Client: The target is an anti-sigma factor antagonist. Its site mixes greasy helical side chains with polar and charged ones, so how does a nanobody cover the first kind without stranding the second?

Target: MEGTMMPAQETTVASPSAPTTATGLTVQVRRTADGAAVCSLTGDLDVETLTEARTALEGATVSRPTLLVADLEHVGFCDSSGLNLLLKTRMNASTAGIPFRLAAPSHAIMRLLDITGANSVFSLHTSVDEALSAPR

Starting nanobody: QVQLVESGGGLVQPGGSLRLSCAASGFTVSGHLMTWVRQAPGKGPEWIAVIFENLNIFRTDSTKGRFTISRDNAKNTLYLQMTSLKPEDTALYYCAKADTNKRKGVPIYRGPGTQVTVSS

Structure prediction before any mutation:
């Protein structure tokens, strides 16, 4: 006996009203010619979005770049889980002998770093270009 | 109301040990991100260690593993165990609570601190 499944026809709309993870996180990783890895995060870095960020940052670290940069220019929010991940990444990179730099943190991220004191342990840079060119 | 009161500082010789305490009232330490921070004269604040709600711990490299953060939930108290102290560890040490709220800023509460002076 074979049942017939009629697939629901998708109506093309400008933007779906269903939650399409509008507050999600995407990460793009690129390697520079001199061997640095730049992880560009876009969205919110929080307990609900950590998996993609963790996977990309850990993968970039394991690839043993000459420098790891987390590009935060397009990160609008970061909670304690996001901070935990950044600190974990710093620890993993340090263990592997890889410099780790944060580029273009937003005012919200800078405030979180300031109030926790964590700003003193990160190498903070105003842009990815500055993070890539700054002396080690 | 939230209060944090540090104790255990003092004058100690190089190579010595101290355990700093941060007694908390008005909240439960296990439910919040808790940190130790130090500030030497003429310097900005320097993060030492953080303990997360899930017990993950991160420590600054600058102390070379000589300092360990912990908490005692029954006493509602945060600790910093310091060993092999050096003159460069001389600073005001304070604990802080950061409430990360996804929708609203991140309020911070700090204690007045306890002075650690490492000198022969």

Consultant: We can compare mutants, each against the best design so far, the template. All structures and outcomes here are computed, and none rests on a measurement. Numbering runs sequentially along each chain, not by an antibody scheme.

At the start, the binder's CDR2 residues F52 and F58 lie against the target helix spanning S80 to K88. In CDR3, T100 meets target D79, S80 and L112, while V106 and I108 reach target I115. Framework W47 covers target G117, A118 and V121.

Client: What does F52L do in CDR2?

Consultant: It scores below the template. The phenylalanine rests against target S80, L83, N84 and L87, whereas the leucine mutant has no reliable predicted placement. Being hydrophobic is apparently not enough here.

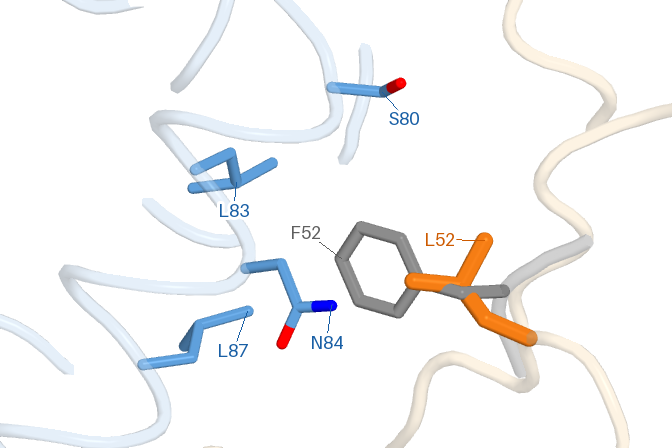
F52L on the template's pose, with the old side chain gray, the new one orange and target S80, L83, N84 and L87 blue. In every panel, a dashed line is a polar contact in that particular model; the text goes by what most predictions agree on, which may be fewer bonds.

Client: And F52N?

Consultant: This also scores below the template, and its pose is uncertain. A short amide is probably a poor substitute for a ring beside target L83 and L87.

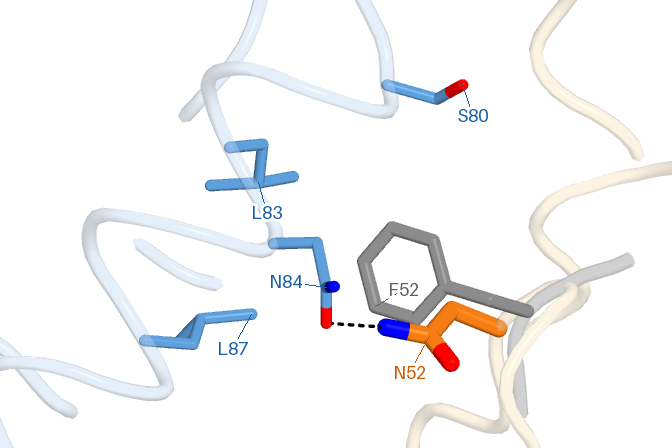
F52N with target S80, L83, N84 and L87.

Client: What about F52Y?

Consultant: Tyrosine scores below phenylalanine. The ring survives, yet the binder is not placed with confidence. The added hydroxyl may lack room or a partner against the helix.

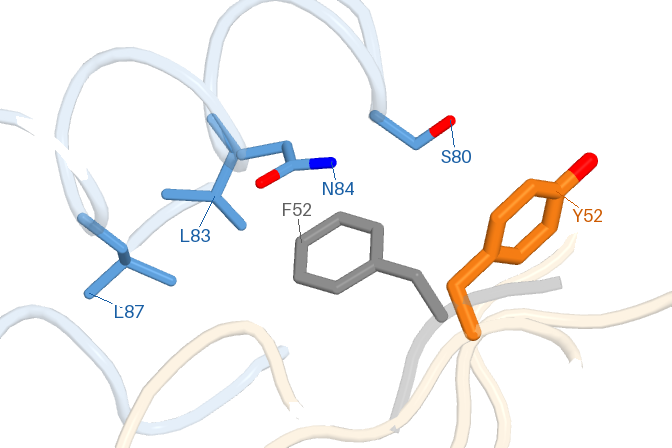
F52Y on the template's pose, with target S80, L83, N84 and L87.

Client: How does F52T fare?

Consultant: It scores below the template, again without a dependable pose. Small, branched threonine presumably cannot span the surface that the ring covers. F52 stays.

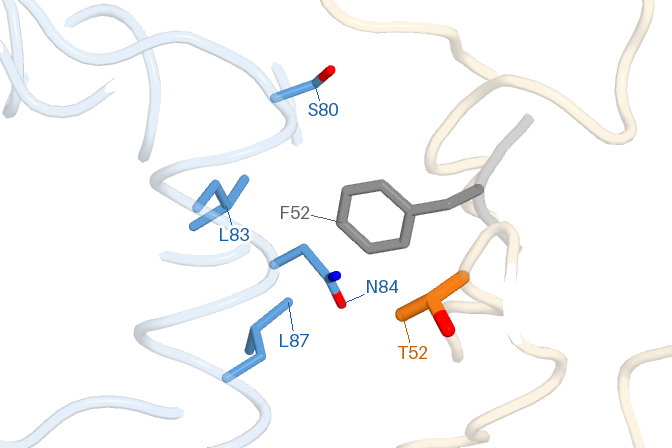
F52T beside target S80, L83, N84 and L87.

Client: In CDR3, what happens with N101P?

Consultant: The mutant scores below the template. N101 only grazes target F77, so there is little contact to lose, but proline leaves the pose in doubt. Its constrained backbone may distort the loop.

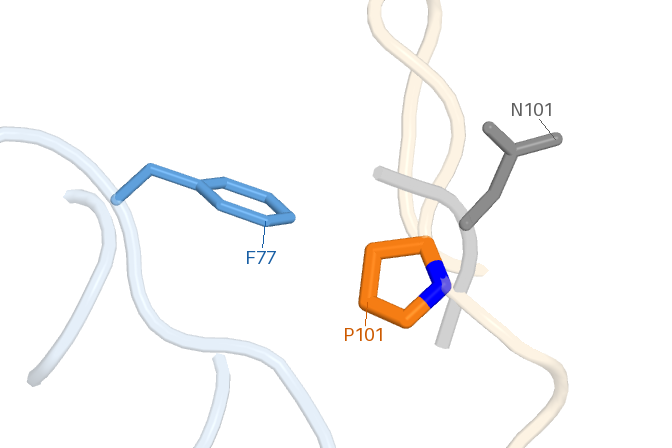
N101P on the template's pose, with target F77.

Client: And N101S?

Consultant: That scores above the template and replaces it. Serine, like asparagine, just brushes target F77. The binder shifts, with W47 leaving target V121 and F58 leaving target N84 and K88. These contacts don't explain the gain, though a smaller side chain may let the loop settle more easily.

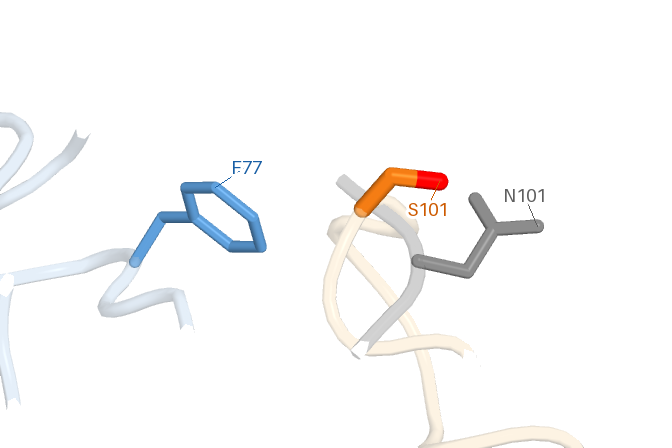
N101S near target F77.

Client: What does F58L do in CDR2?

Consultant: Leucine scores above the template and is carried forward. In the shifted pose, phenylalanine touches target L87 and V121; leucine touches L87 and A118, and binder T100 gains contact with target L112. A more compact hydrophobic group may fit this patch better.

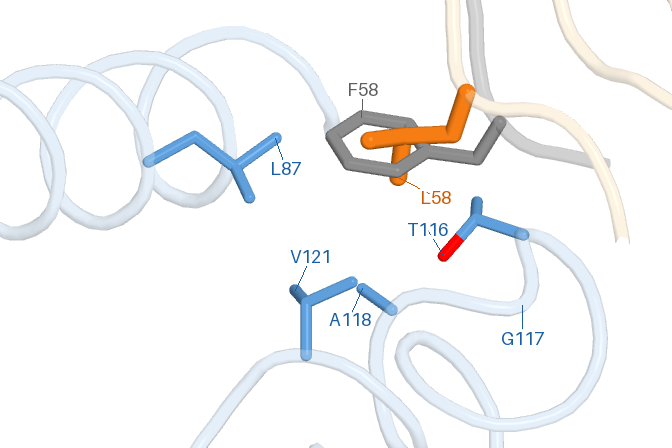
F58L with target L87, T116, G117, A118 and V121.

Client: How about N54D, in the same loop?

Consultant: It scores above the template, so D54 joins S101 and L58. Asparagine hardly reaches target N84, while aspartate hydrogen-bonds to it and forms a salt bridge with target K88. The likely benefit is a negative charge facing the lysine, with almost no change in size.

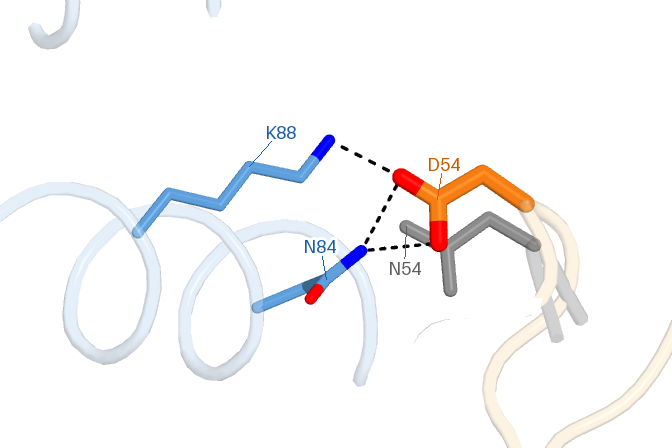
N54D with target N84 and K88.

Client: What comes of T100I in CDR3?

Consultant: It scores far below the template. Threonine sits against target D79 and S80, hydrogen-bonding to both the backbone and the side chain of S80. Isoleucine keeps those neighbours and adds target L112, but loses the bonds. The pose shifts too, bringing binder N56 against target N84 and binder I108 against target I115. The extra packing seems unable to repay the lost hydrogen bonding.

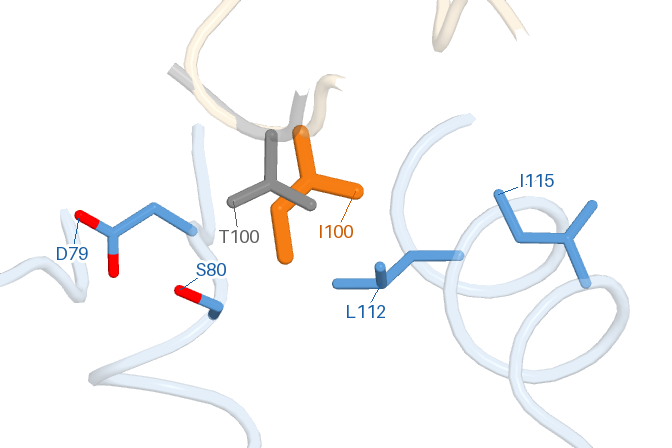
T100I with target D79, S80, L112 and I115.

Client: And V106N, further along CDR3?

Consultant: This mutant scores far below the template. Valine leans on target I115; asparagine still touches it and adds a backbone hydrogen bond with target R111. Pressing an amide against a greasy side chain probably costs more in lost hydration than that bond returns.

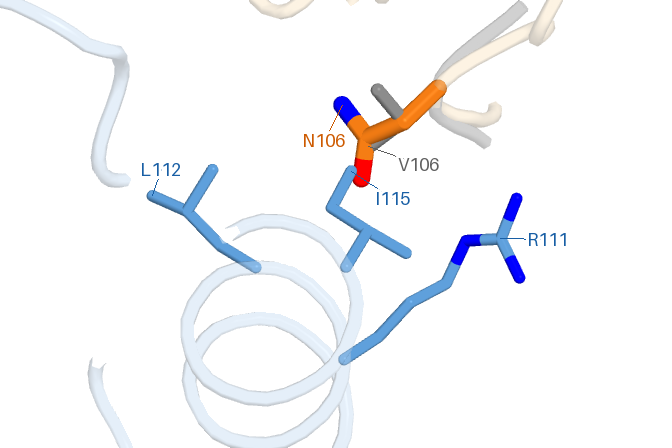
V106N with target R111, L112 and I115.

Client: Back in CDR2, what about N56G?

Consultant: Glycine scores far below the template. The asparagine's hydrogen bond to target N84 gives way to a glancing contact. That loss, perhaps with a floppier loop, could account for the drop.

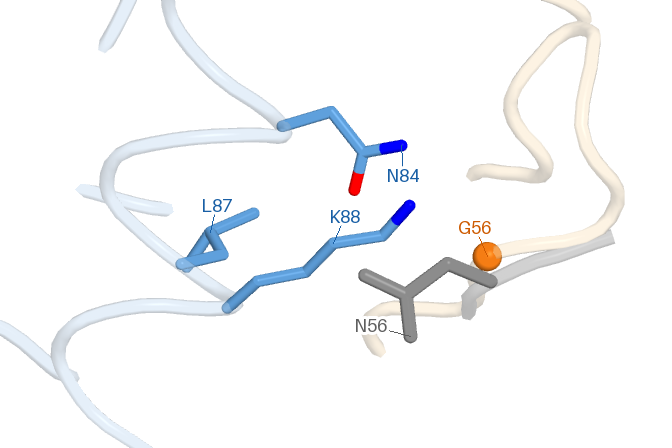
N56G with target N84, L87 and K88.

Client: And N56D?

Consultant: It too scores far below the template. Aspartate keeps the hydrogen bond to target N84 and adds a salt bridge to K88, so the contacts alone don't explain it. Possibly another acid near binder E53 and D54 crowds too much negative charge into the loop. Together, these mutants suggest a need for a neutral hydrogen-bonding side chain.

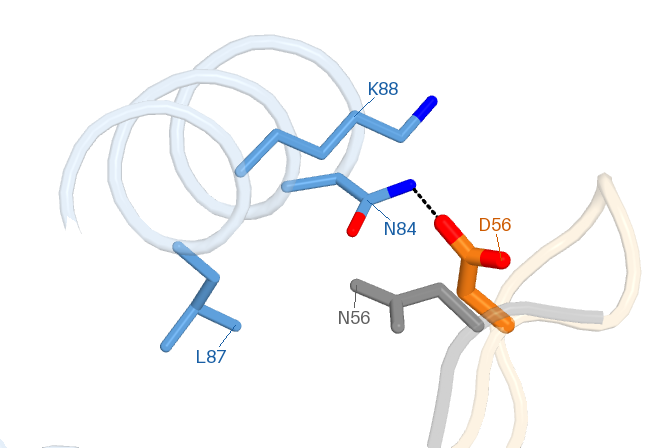
N56D with target N84, L87 and K88.

Client: What does S101Y do in CDR3?

Consultant: The result is far below the template. Serine makes only faint contact with target F77, and tyrosine yields no trustworthy pose. With serine above asparagine and proline below it, this position seems to prefer a small residue that leaves the backbone free.

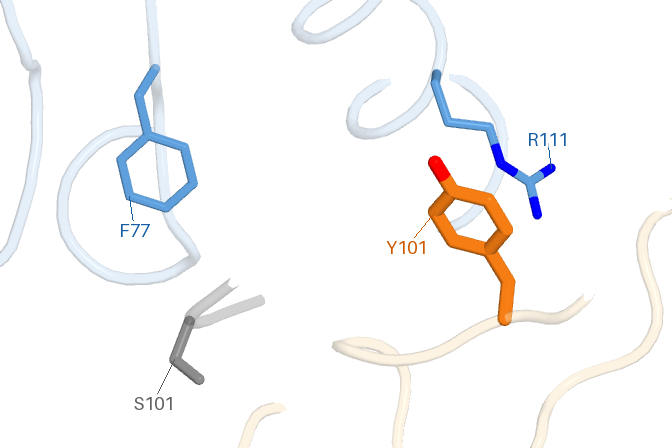
S101Y on the template's pose, with target F77 and R111.

Client: How does F52S fare in this template's CDR2?

Consultant: It scores far below. Serine removes the ring lying across target S80, L83, N84 and L87, and the binder's placement becomes uncertain. As with the other replacements, the inference is that this surface suits phenylalanine's particular shape and nonpolar edge.

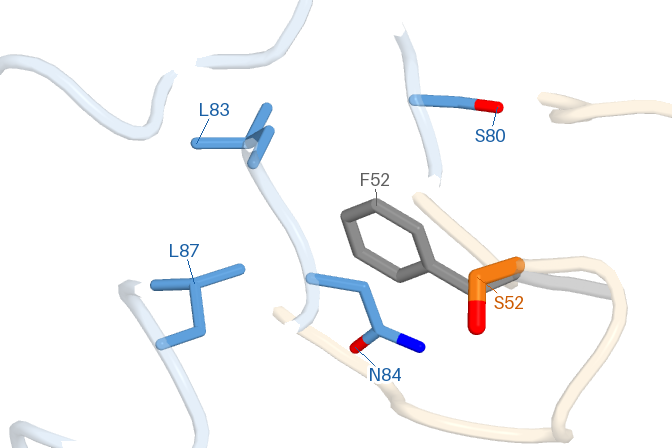
F52S on the template's pose, with target S80, L83, N84 and L87.

Client: What about D54G?

Consultant: That scores far below the template. The hydrogen bond to target N84 and salt bridge to K88 vanish, and glycine makes no consistent contact. As the binder moves, W47 loses its hydrogen bond to the backbone of target T116, and E53 loses its bond to target S80. D54 may therefore help orient the wider interface.

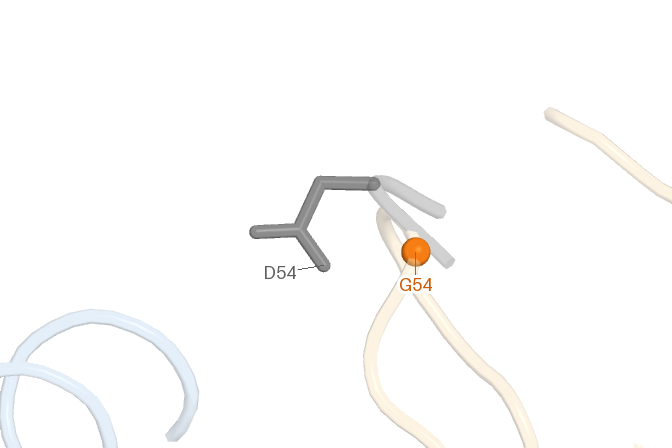
D54G, with the earlier binder laid onto the mutant's pose.

Client: And A98I in CDR3?

Consultant: It scores above the template and is kept. Alanine scarcely reaches target I115, whereas isoleucine nestles against it, although binder L33 loses contact with target T116. The larger hydrophobic side chain plausibly fills spare space.

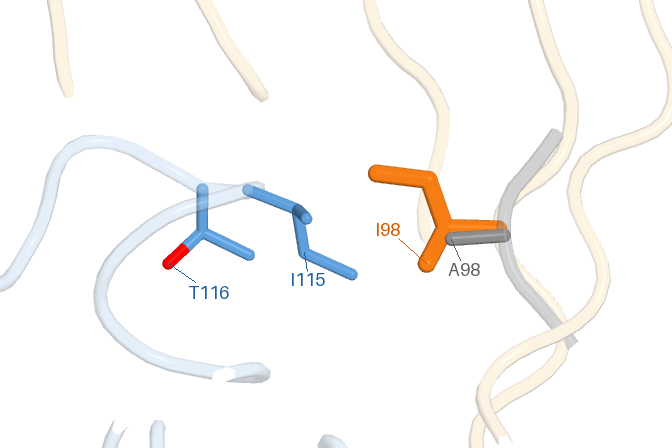
A98I with target I115 and T116.

Client: Which design comes out highest overall?

Consultant: N54D+F58L+A98I+N101S, which scores far above the start and has a confidently predicted interface.

Its sequence: QVQLVESGGGLVQPGGSLRLSCAASGFTVSGHLMTWVRQAPGKGPEWIAVIFEDLNILRTDSTKGRFTISRDNAKNTLYLQMTSLKPEDTALYYCAKIDTSKRKGVPIYRGPGTQVTVSS

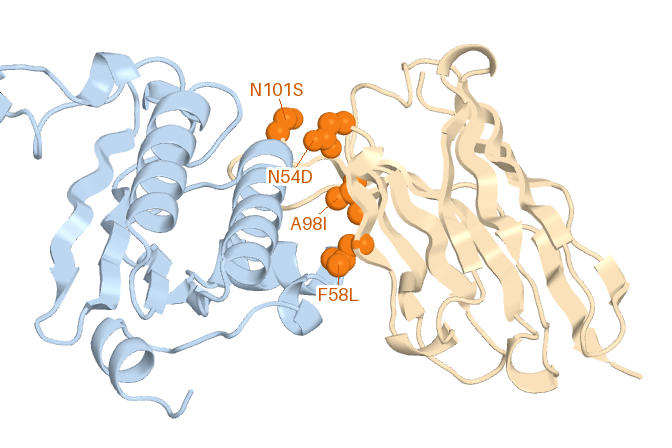
The whole final complex, with the target pale blue, the binder pale orange and the side chains of N54D+F58L+A98I+N101S as orange spheres.

Client: So what does this target want from a binder?

Consultant: The predictions favor hydrophobic side chains sized to each patch: binder F52 on target L83 and L87, L58 on target A118 and V121, and I98 and V106 on target I115. Framework W47 and V50 add packing at target T116.

They also favor specific polar partners: binder T100 bonding to target S80, neutral N56 to target N84, and acidic D54 to target N84 and K88. Binder E53 bonds to target S80 and binder R103 pairs with target D44, though no mutant tests these directly. At binder position 101, small serine does best of those tried.

In the binder, they disfavor replacing F52, glycine at 54 or 56, an extra acid at 56, proline or a bulky ring at 101, an amide at 106, and trading the hydroxyl at 100 for hydrophobic bulk. An added contact does not by itself mean stronger predicted binding, since the side chain must also suit its surroundings.